The target was the E subunit of a bacterial NADH dehydrogenase I, or possibly one domain of it. Its binding site consisted of a short helical stretch and neighboring cysteine-containing loops, against which a 91-residue minibinder laid two helices. All structures and binding effects described here were predicted by computation, and none was measured.

Target sequence: MISELLKKELQARVAHAVTSREAAVDVMKALQRHYGWLTDEAVGEAAELLGLTPLQVEELATFYEMIYRRPVGKRVIHVCDSISCWALGGESLMAHLAAALNIEPGGTTADGLFTLLPCCCLGNCGEAPTLMVGDTLHGRVTLERAGEILATERRQLAAAEG

Starting binder sequence: GRKRDILRRLYIRYHRRLQPVKDFFRRNFGNNPEFREELREILLDFNEQLEDLVDEADDDASEDDIFDKADEIYEDNLLERLRDLIIKYQF

Structure prediction before any mutation:
């Protein structure tokens, strides 16, 4: 259950949103940030805030790739699988990350830190291959740079725990 | 800025349309290194054409005009090259 402070903040976002679709995405992302993923409780809270049914929220959540209706790691890695990224090294990048994290694509690391997923085009095809970690976009990602990105994220997560 | 946002939207527009084509190519030709190299070159050229289109547009050019020109590049250049590639490796 979210705090009254967060609830009032989200009510304000809904009131000031330009479109109902924009409001829905903003609310779902905020609840996902709060819970770690869009839980059943989060769906109910989103429905109340947006004036929608829980079923309508479920349909919206399923439509957006960056809304997770299942538990995910503290950082979700999305590897772009567009035709350009695939042709320019994205397949090798996915395989390398899966091996480095000791998971299959779609999996979450045993320590709960990372989930590895494909995604559709991120709009960065001139810098293929592209991946996103959390909200941070990385282009021209070599296998070496992918390792550096993971190391940086581990340090940031360790510092946040301290 | 404005030009970077337009370019991002052009990339998304065409690359999402091409997702079924990517799936078809992966299934049927994905293990052929010569096919992959030719495809890579075609896609690099297309992405560069979109970048050049946006970079060379006047600062006050209408977005509709830019998208219309990008559609021409996509339909008259990229799709034709992809069709030729399919014919080369399917027959």

On the target, Asp81 and Ser82 led into a helix bearing Ile83, Ser84, Trp86, Ala87, Leu88 and Glu91, while a separate loop ran from Cys121 to Gly126. The binder's first helix reached both segments, and its second lay mainly against the target helix. Each variant was made from the running best, initially the starting design, and compared with it.

K22E and L39R were introduced together. Binder Lys22, in the first helix, had formed a salt bridge and a backbone hydrogen bond with target Asp81 and rested on Ile83 and Trp86. Binder Leu39, in the second, had packed against Ile83, Trp86 and Ala87. The variant was predicted to bind far more weakly, and no reliable pose emerged. Placing an acid near Asp81 and a charge on a hydrophobic patch could each have contributed.

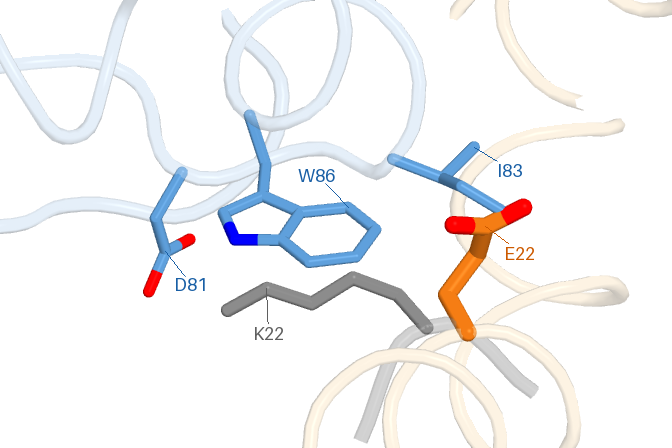
K22E overlaid on the earlier pose near Asp81, Ile83 and Trp86, with the old side chain in gray, the new one in orange and target residues in blue. Throughout, dashed lines are the polar contacts of just the one model drawn; a bond that most other predictions lack is treated as absent in the text.

The next variant combined R4T with L39Y. Binder Arg4, early in the first helix, had only grazed target Asn124, whereas Leu39 sat on Ile83, Trp86 and Ala87. The pair was computed to be highly unfavorable, and the binder could not be placed with confidence. Tyrosine may have been too bulky or polar for that patch, although its effect was not isolated.

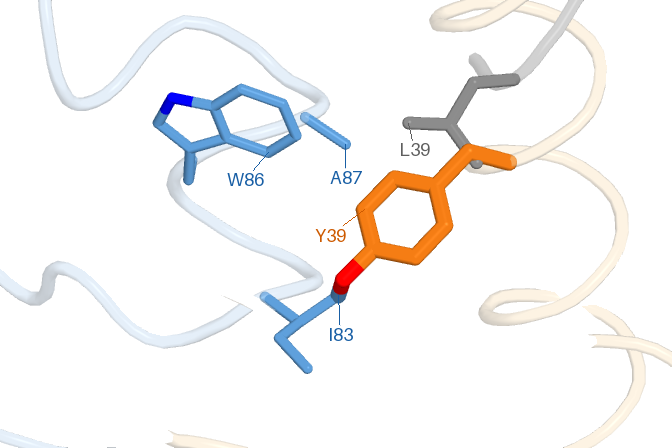
L39Y with target Ile83, Trp86 and Ala87.

L43F enlarged a residue of the binder's second helix that had contacted target Ile83. Predicted affinity was essentially unchanged, and the running best stood. The phenylalanine reached both Ile83 and Ser84, while binder Arg40 lost its hydrogen bond to the target Ala87 backbone. The position apparently accommodated a larger hydrophobic group without net benefit.

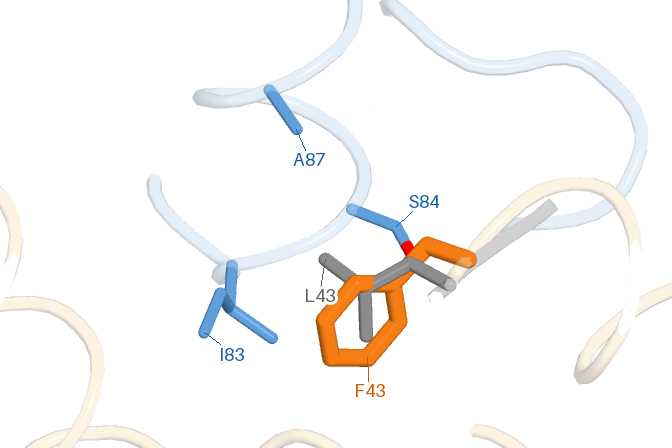
L43F with target Ile83, Ser84 and Ala87.

L43N replaced the same leucine on target Ile83 with a polar amide of similar size. This was expected to reduce affinity greatly. The asparagine still touched Ile83 and hydrogen-bonded to Ser84, but binder His15 lost its hydrogen bond to Ser84 and its contact with Ser82, and binder Arg40 released the Ala87 backbone. The new bond probably could not compensate for a less hydrophobic surface and disturbed neighbors.

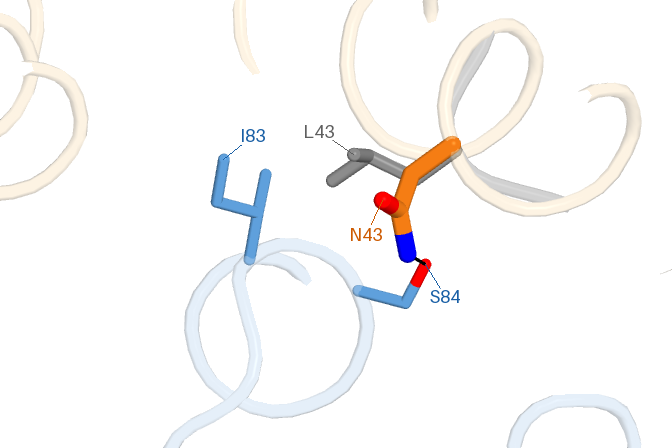
L43N with target Ile83 and Ser84, the old binder overlaid on the new pose.

R4Q removed the charge from the binder residue that brushed target Asn124. The substitution was computed to be roughly neutral and was not retained. The glutamine made no persistent contact with the target, suggesting that this peripheral position contributed little.

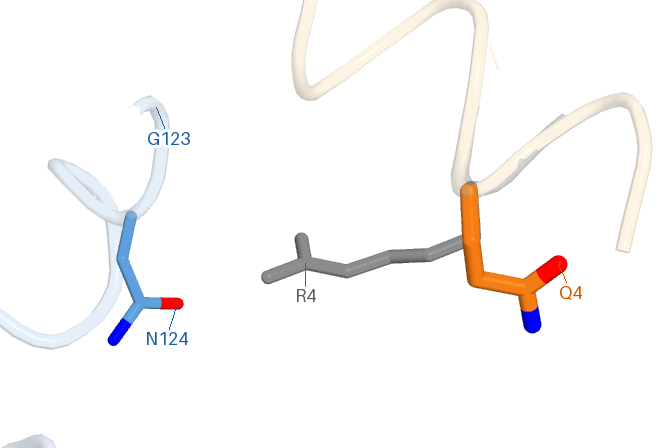
R4Q with target Gly123 and Asn124.

L39Q altered only the binder leucine lying against target Ile83, Trp86 and Ala87. The variant was expected to be a much weaker binder, and its pose was left unresolved. Since glutamine is uncharged and close to leucine in size, the patch probably required a nonpolar partner, an interpretation also consistent with the arginine and tyrosine variants.

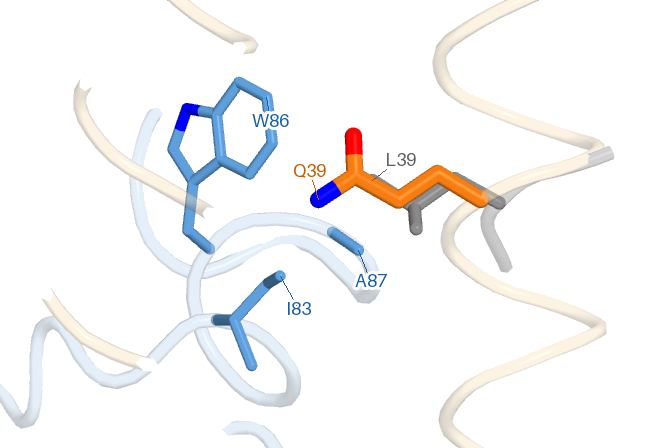
L39Q overlaid on the earlier pose near target Ile83, Trp86 and Ala87.

Y11S and H15Y changed successive turns of the binder's first helix. Tyr11 had covered target Gly123, Cys125 and Gly126, while His15 had touched Ser82, Ser84, Cys121 and Cys125 and hydrogen-bonded to Ser84. Much weaker binding was predicted. The serine reached only Gly123, and the new tyrosine added contact with Ile83 but lacked the Ser84 bond. Binder Lys22 and Arg36 lost their salt bridges, and Arg40 its backbone hydrogen bond. Reduced coverage of the loop or crowding at position 15 could have been responsible.

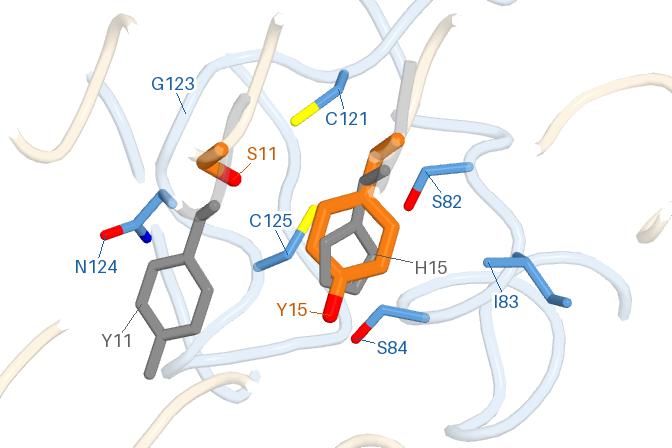
Y11S and H15Y with target residues including Ser82, Ser84, Cys121, Gly123 and Cys125.

R36M replaced an arginine in the binder's second helix that had leaned on target Trp86 and formed a salt bridge with Glu91. This substitution was expected to enhance affinity, and the variant became the running best. The methionine packed against both Trp86 and Ala87, and in this design binder Arg26 paired with Glu91. A flexible nonpolar side chain probably suited the hydrophobic patch better, particularly when another residue could partner the acid.

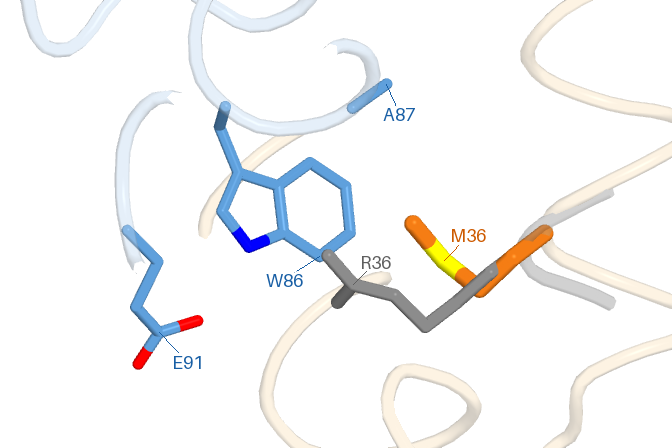
R36M with target Trp86, Ala87 and Glu91.

With Met36 carried forward, H15F replaced the binder histidine that contacted target Ser82, Ser84, Cys121 and Cys125 and hydrogen-bonded to Ser84. No appreciable change in affinity was predicted, so histidine was kept. The phenylalanine lacked the hydrogen bond and traded Ser82 for Ile83, while binder Leu39 and Leu43 gained contacts with Ala87 and Ser84, respectively. The histidine's bond thus appeared dispensable, perhaps offset here by additional packing.

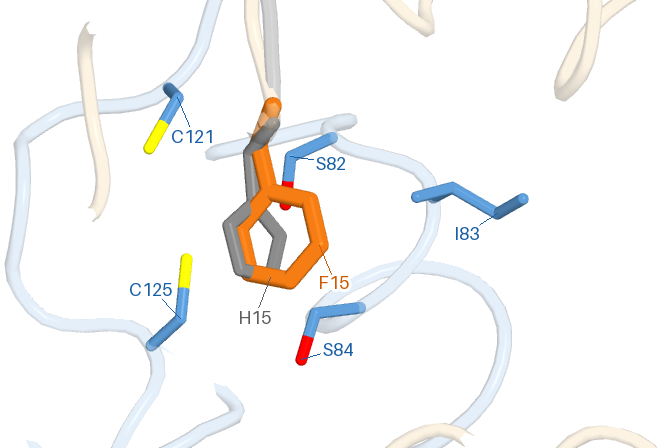
H15F with target Ser82, Ile83, Ser84, Cys121 and Cys125.

H15R put a long, positively charged side chain in place of that histidine, between the target's serines and cysteines. The computed effect was strongly unfavorable. The arginine touched only Ser82 and Cys121. Although binder Lys22 gained a bond to the Asp81 backbone, binder Ile12 left Leu122, and Gln19 and Asn47 lost hydrogen bonds to the Asp81 side chain and Ser84, respectively. Arginine's length or charge may have been ill suited to this junction.

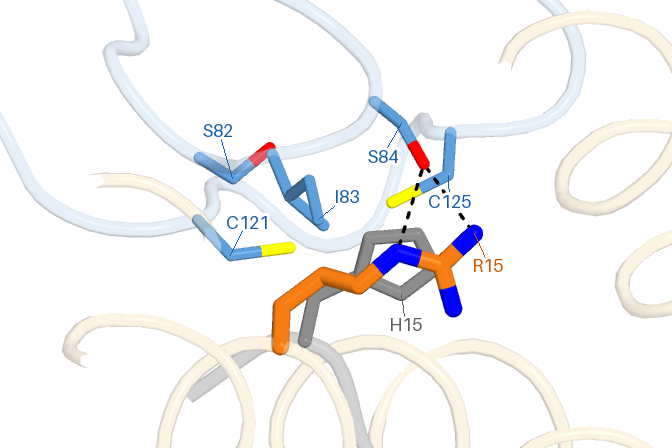
H15R with target Ser82, Ile83, Ser84, Cys121 and Cys125.

R40E reversed the charge of a residue in the binder's second helix that had hydrogen-bonded to the target Ala87 backbone and packed against Ala87 and Leu88. The variant was predicted to bind much more weakly. The glutamate retained only the Leu88 contact. Unlike arginine, it could not donate a hydrogen bond to a backbone carbonyl, which probably accounted for part of the loss.

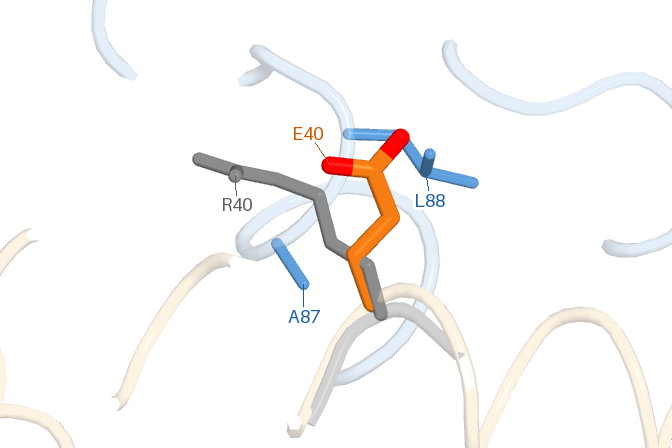
R40E with target Ala87 and Leu88.

Q19L was paired with K22E in the binder's first helix. Gln19 had hydrogen-bonded to both the side chain and backbone of target Asp81, and Lys22 lay against Ile83 and Trp86. A large reduction in affinity was expected. The leucine had no lasting target contact, while the glutamate left Trp86, touched Ser82 and Ile83, and bonded to the Ile83 backbone. Removing Asp81's partner and adding a nearby acid were both plausible causes.

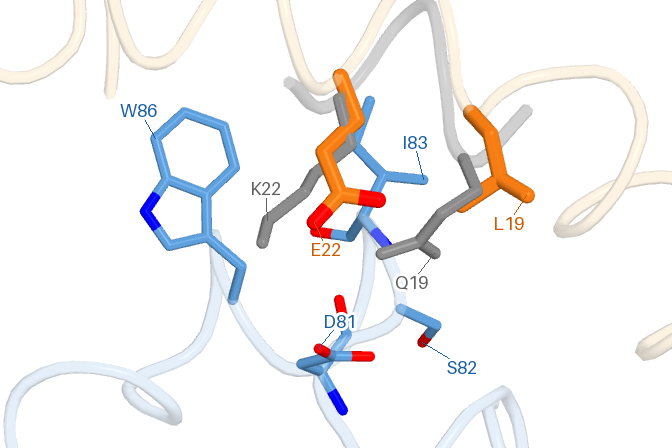
Q19L and K22E with target Asp81, Ser82, Ile83 and Trp86.

R40Y substituted an aromatic ring for the binder arginine that touched target Leu88 and bonded to the Ala87 backbone. The result was expected to be a weaker binder, though the penalty was smaller than with glutamate. The tyrosine contacted only Leu88, which binder Leu44 no longer reached, and new contacts from binder Lys22 and Arg26 evidently did not compensate. Both replacements at position 40 had lost Ala87, suggesting that arginine's reach to that backbone mattered.

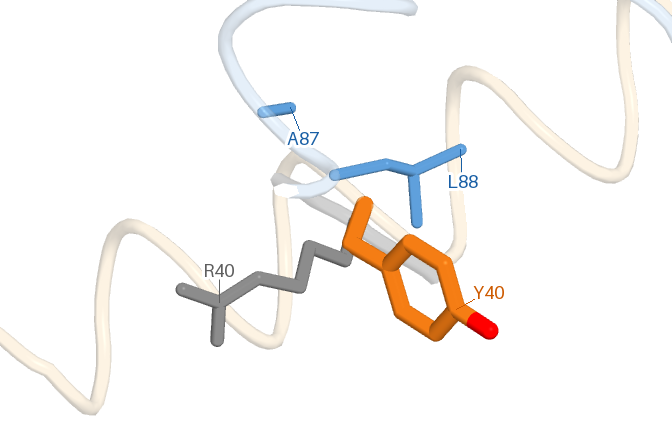
R40Y with target Ala87 and Leu88.

F25T and R26W changed adjacent residues in the binder's first helix. Phe25 had packed against target Ile83 and Trp86, and Arg26 had touched Trp86 while pairing with Glu91. Together they were computed to be unfavorable. The threonine scarcely reached Ile83 or Trp86, the new tryptophan kept the Trp86 contact without the salt bridge, and binder Gln19 lost its bonds to Asp81. The cost may have come from thinner hydrophobic packing, the missing charge pair, or both.

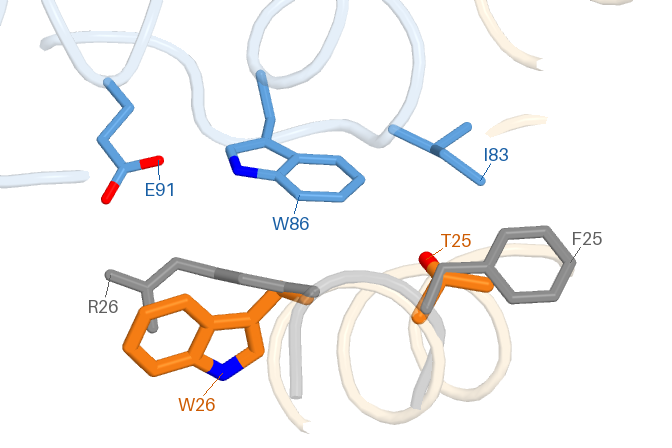
F25T and R26W with target Ile83, Trp86 and Glu91.

R26K was combined with the reversion M36R. Binder Arg26 had engaged target Trp86 and Glu91, and Met36 had covered Trp86 and Ala87. Binding was predicted to be weaker. The lysine preserved both interactions, while the restored arginine paired with Glu91 and bonded to the Trp86 backbone but did not reach Ala87. Binder Gln19 also lost its bond to the Asp81 side chain. The outcome agreed with the earlier preference for methionine, although a contribution from the lysine could not be excluded.

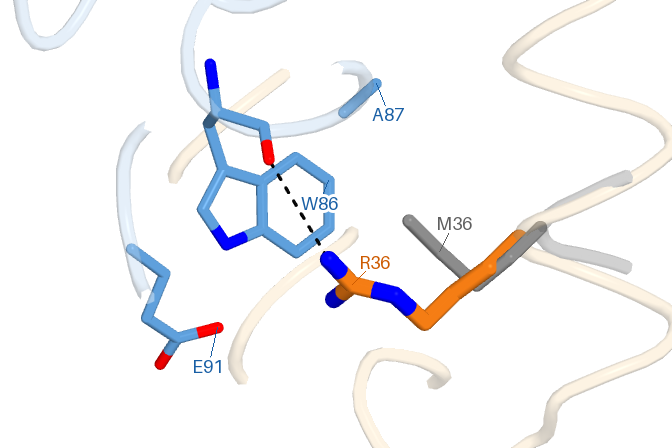
M36R with target Trp86, Ala87 and Glu91.

F25H and L43I altered one residue on each binder helix. Both original side chains had contacted target Ile83, and Phe25 had also touched Trp86. This combination was expected to reduce affinity sharply. The histidine kept only Trp86, the isoleucine touched Ile83 and Ser84, and binder Lys22, Arg26 and Leu39 gained contacts. These changes did not readily explain so large a loss, though histidine's polarity or isoleucine's lower helix propensity may have contributed.

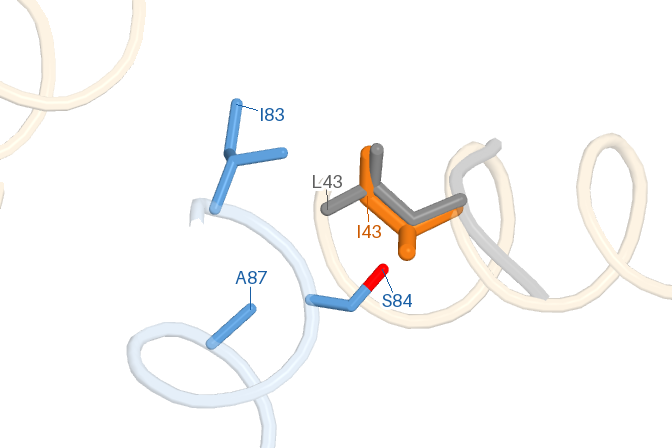
L43I with target Ile83, Ser84 and Ala87.

R8K and H15D were made together in the binder's first helix. Arg8 had rested on target Gly123, and His15 had contacted Ser82, Ser84, Cys121 and Cys125, with a hydrogen bond to Ser84. The variant was predicted to bind more tightly and became the running best. The lysine stayed on Gly123, while the aspartate touched Ser82 and Cys121 and hydrogen-bonded to the Ile83 backbone. Binder Ile12 shifted from Leu122 to Cys121, and Lys22 bonded to the Asp81 backbone as Gln19 released that residue's side chain. A short carboxylate can accept a bond from an exposed amide at the start of a helix, which may explain the gain, but neither substitution was tested alone.

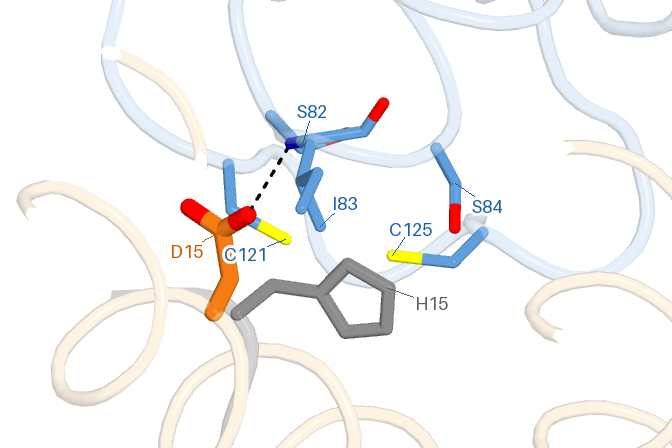
H15D with target Ser82, Ile83, Ser84, Cys121 and Cys125.

This variant, carrying R8K, H15D and R36M, was the best overall. It had a confidently modelled interface and was expected to be a much stronger binder than the starting design.

Final binder sequence: GRKRDILKRLYIRYDRRLQPVKDFFRRNFGNNPEFMEELREILLDFNEQLEDLVDEADDDASEDDIFDKADEIYEDNLLERLRDLIIKYQF

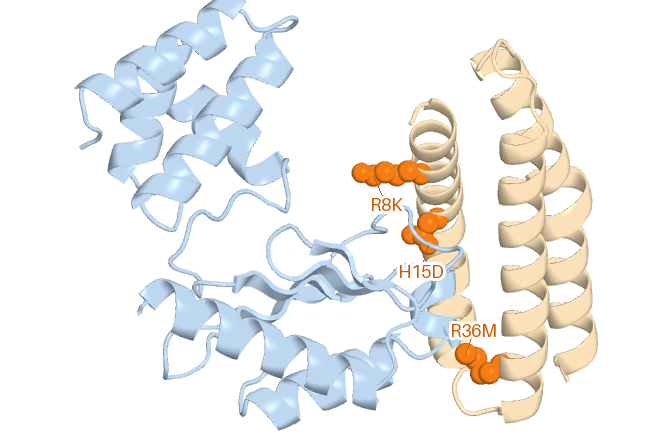
The final complex, with the target in pale blue, the binder in pale orange and the side chains that differ from the start as orange spheres.

Overall, the predictions favored nonpolar coverage of target Ile83, Trp86 and Ala87, supplied by binder Leu18, Phe25, Met36, Leu39 and Leu43. Methionine was preferred to arginine at position 36, and position 43 tolerated phenylalanine. Around this patch, the favored design used Arg40 to reach the Ala87 backbone, Arg26 to pair with Glu91, Gln19 and Lys22 to bond to the Asp81 backbone, and Asn47 to bond to Ser84 and the Cys125 backbone. Binder Lys8, Tyr11 and Ile12 covered the target's Cys121–Gly126 loop. Position 15 accepted histidine or phenylalanine, but aspartate, in combination with Lys8, gave the best predicted result.

The predictions most clearly disfavored polar amides at binder positions 39 and 43, arginine at 15, and glutamate or tyrosine at 40. Glutamate at 22 and smaller or more polar residues at 11 and 25 also accompanied weaker predicted binding, although only in paired substitutions.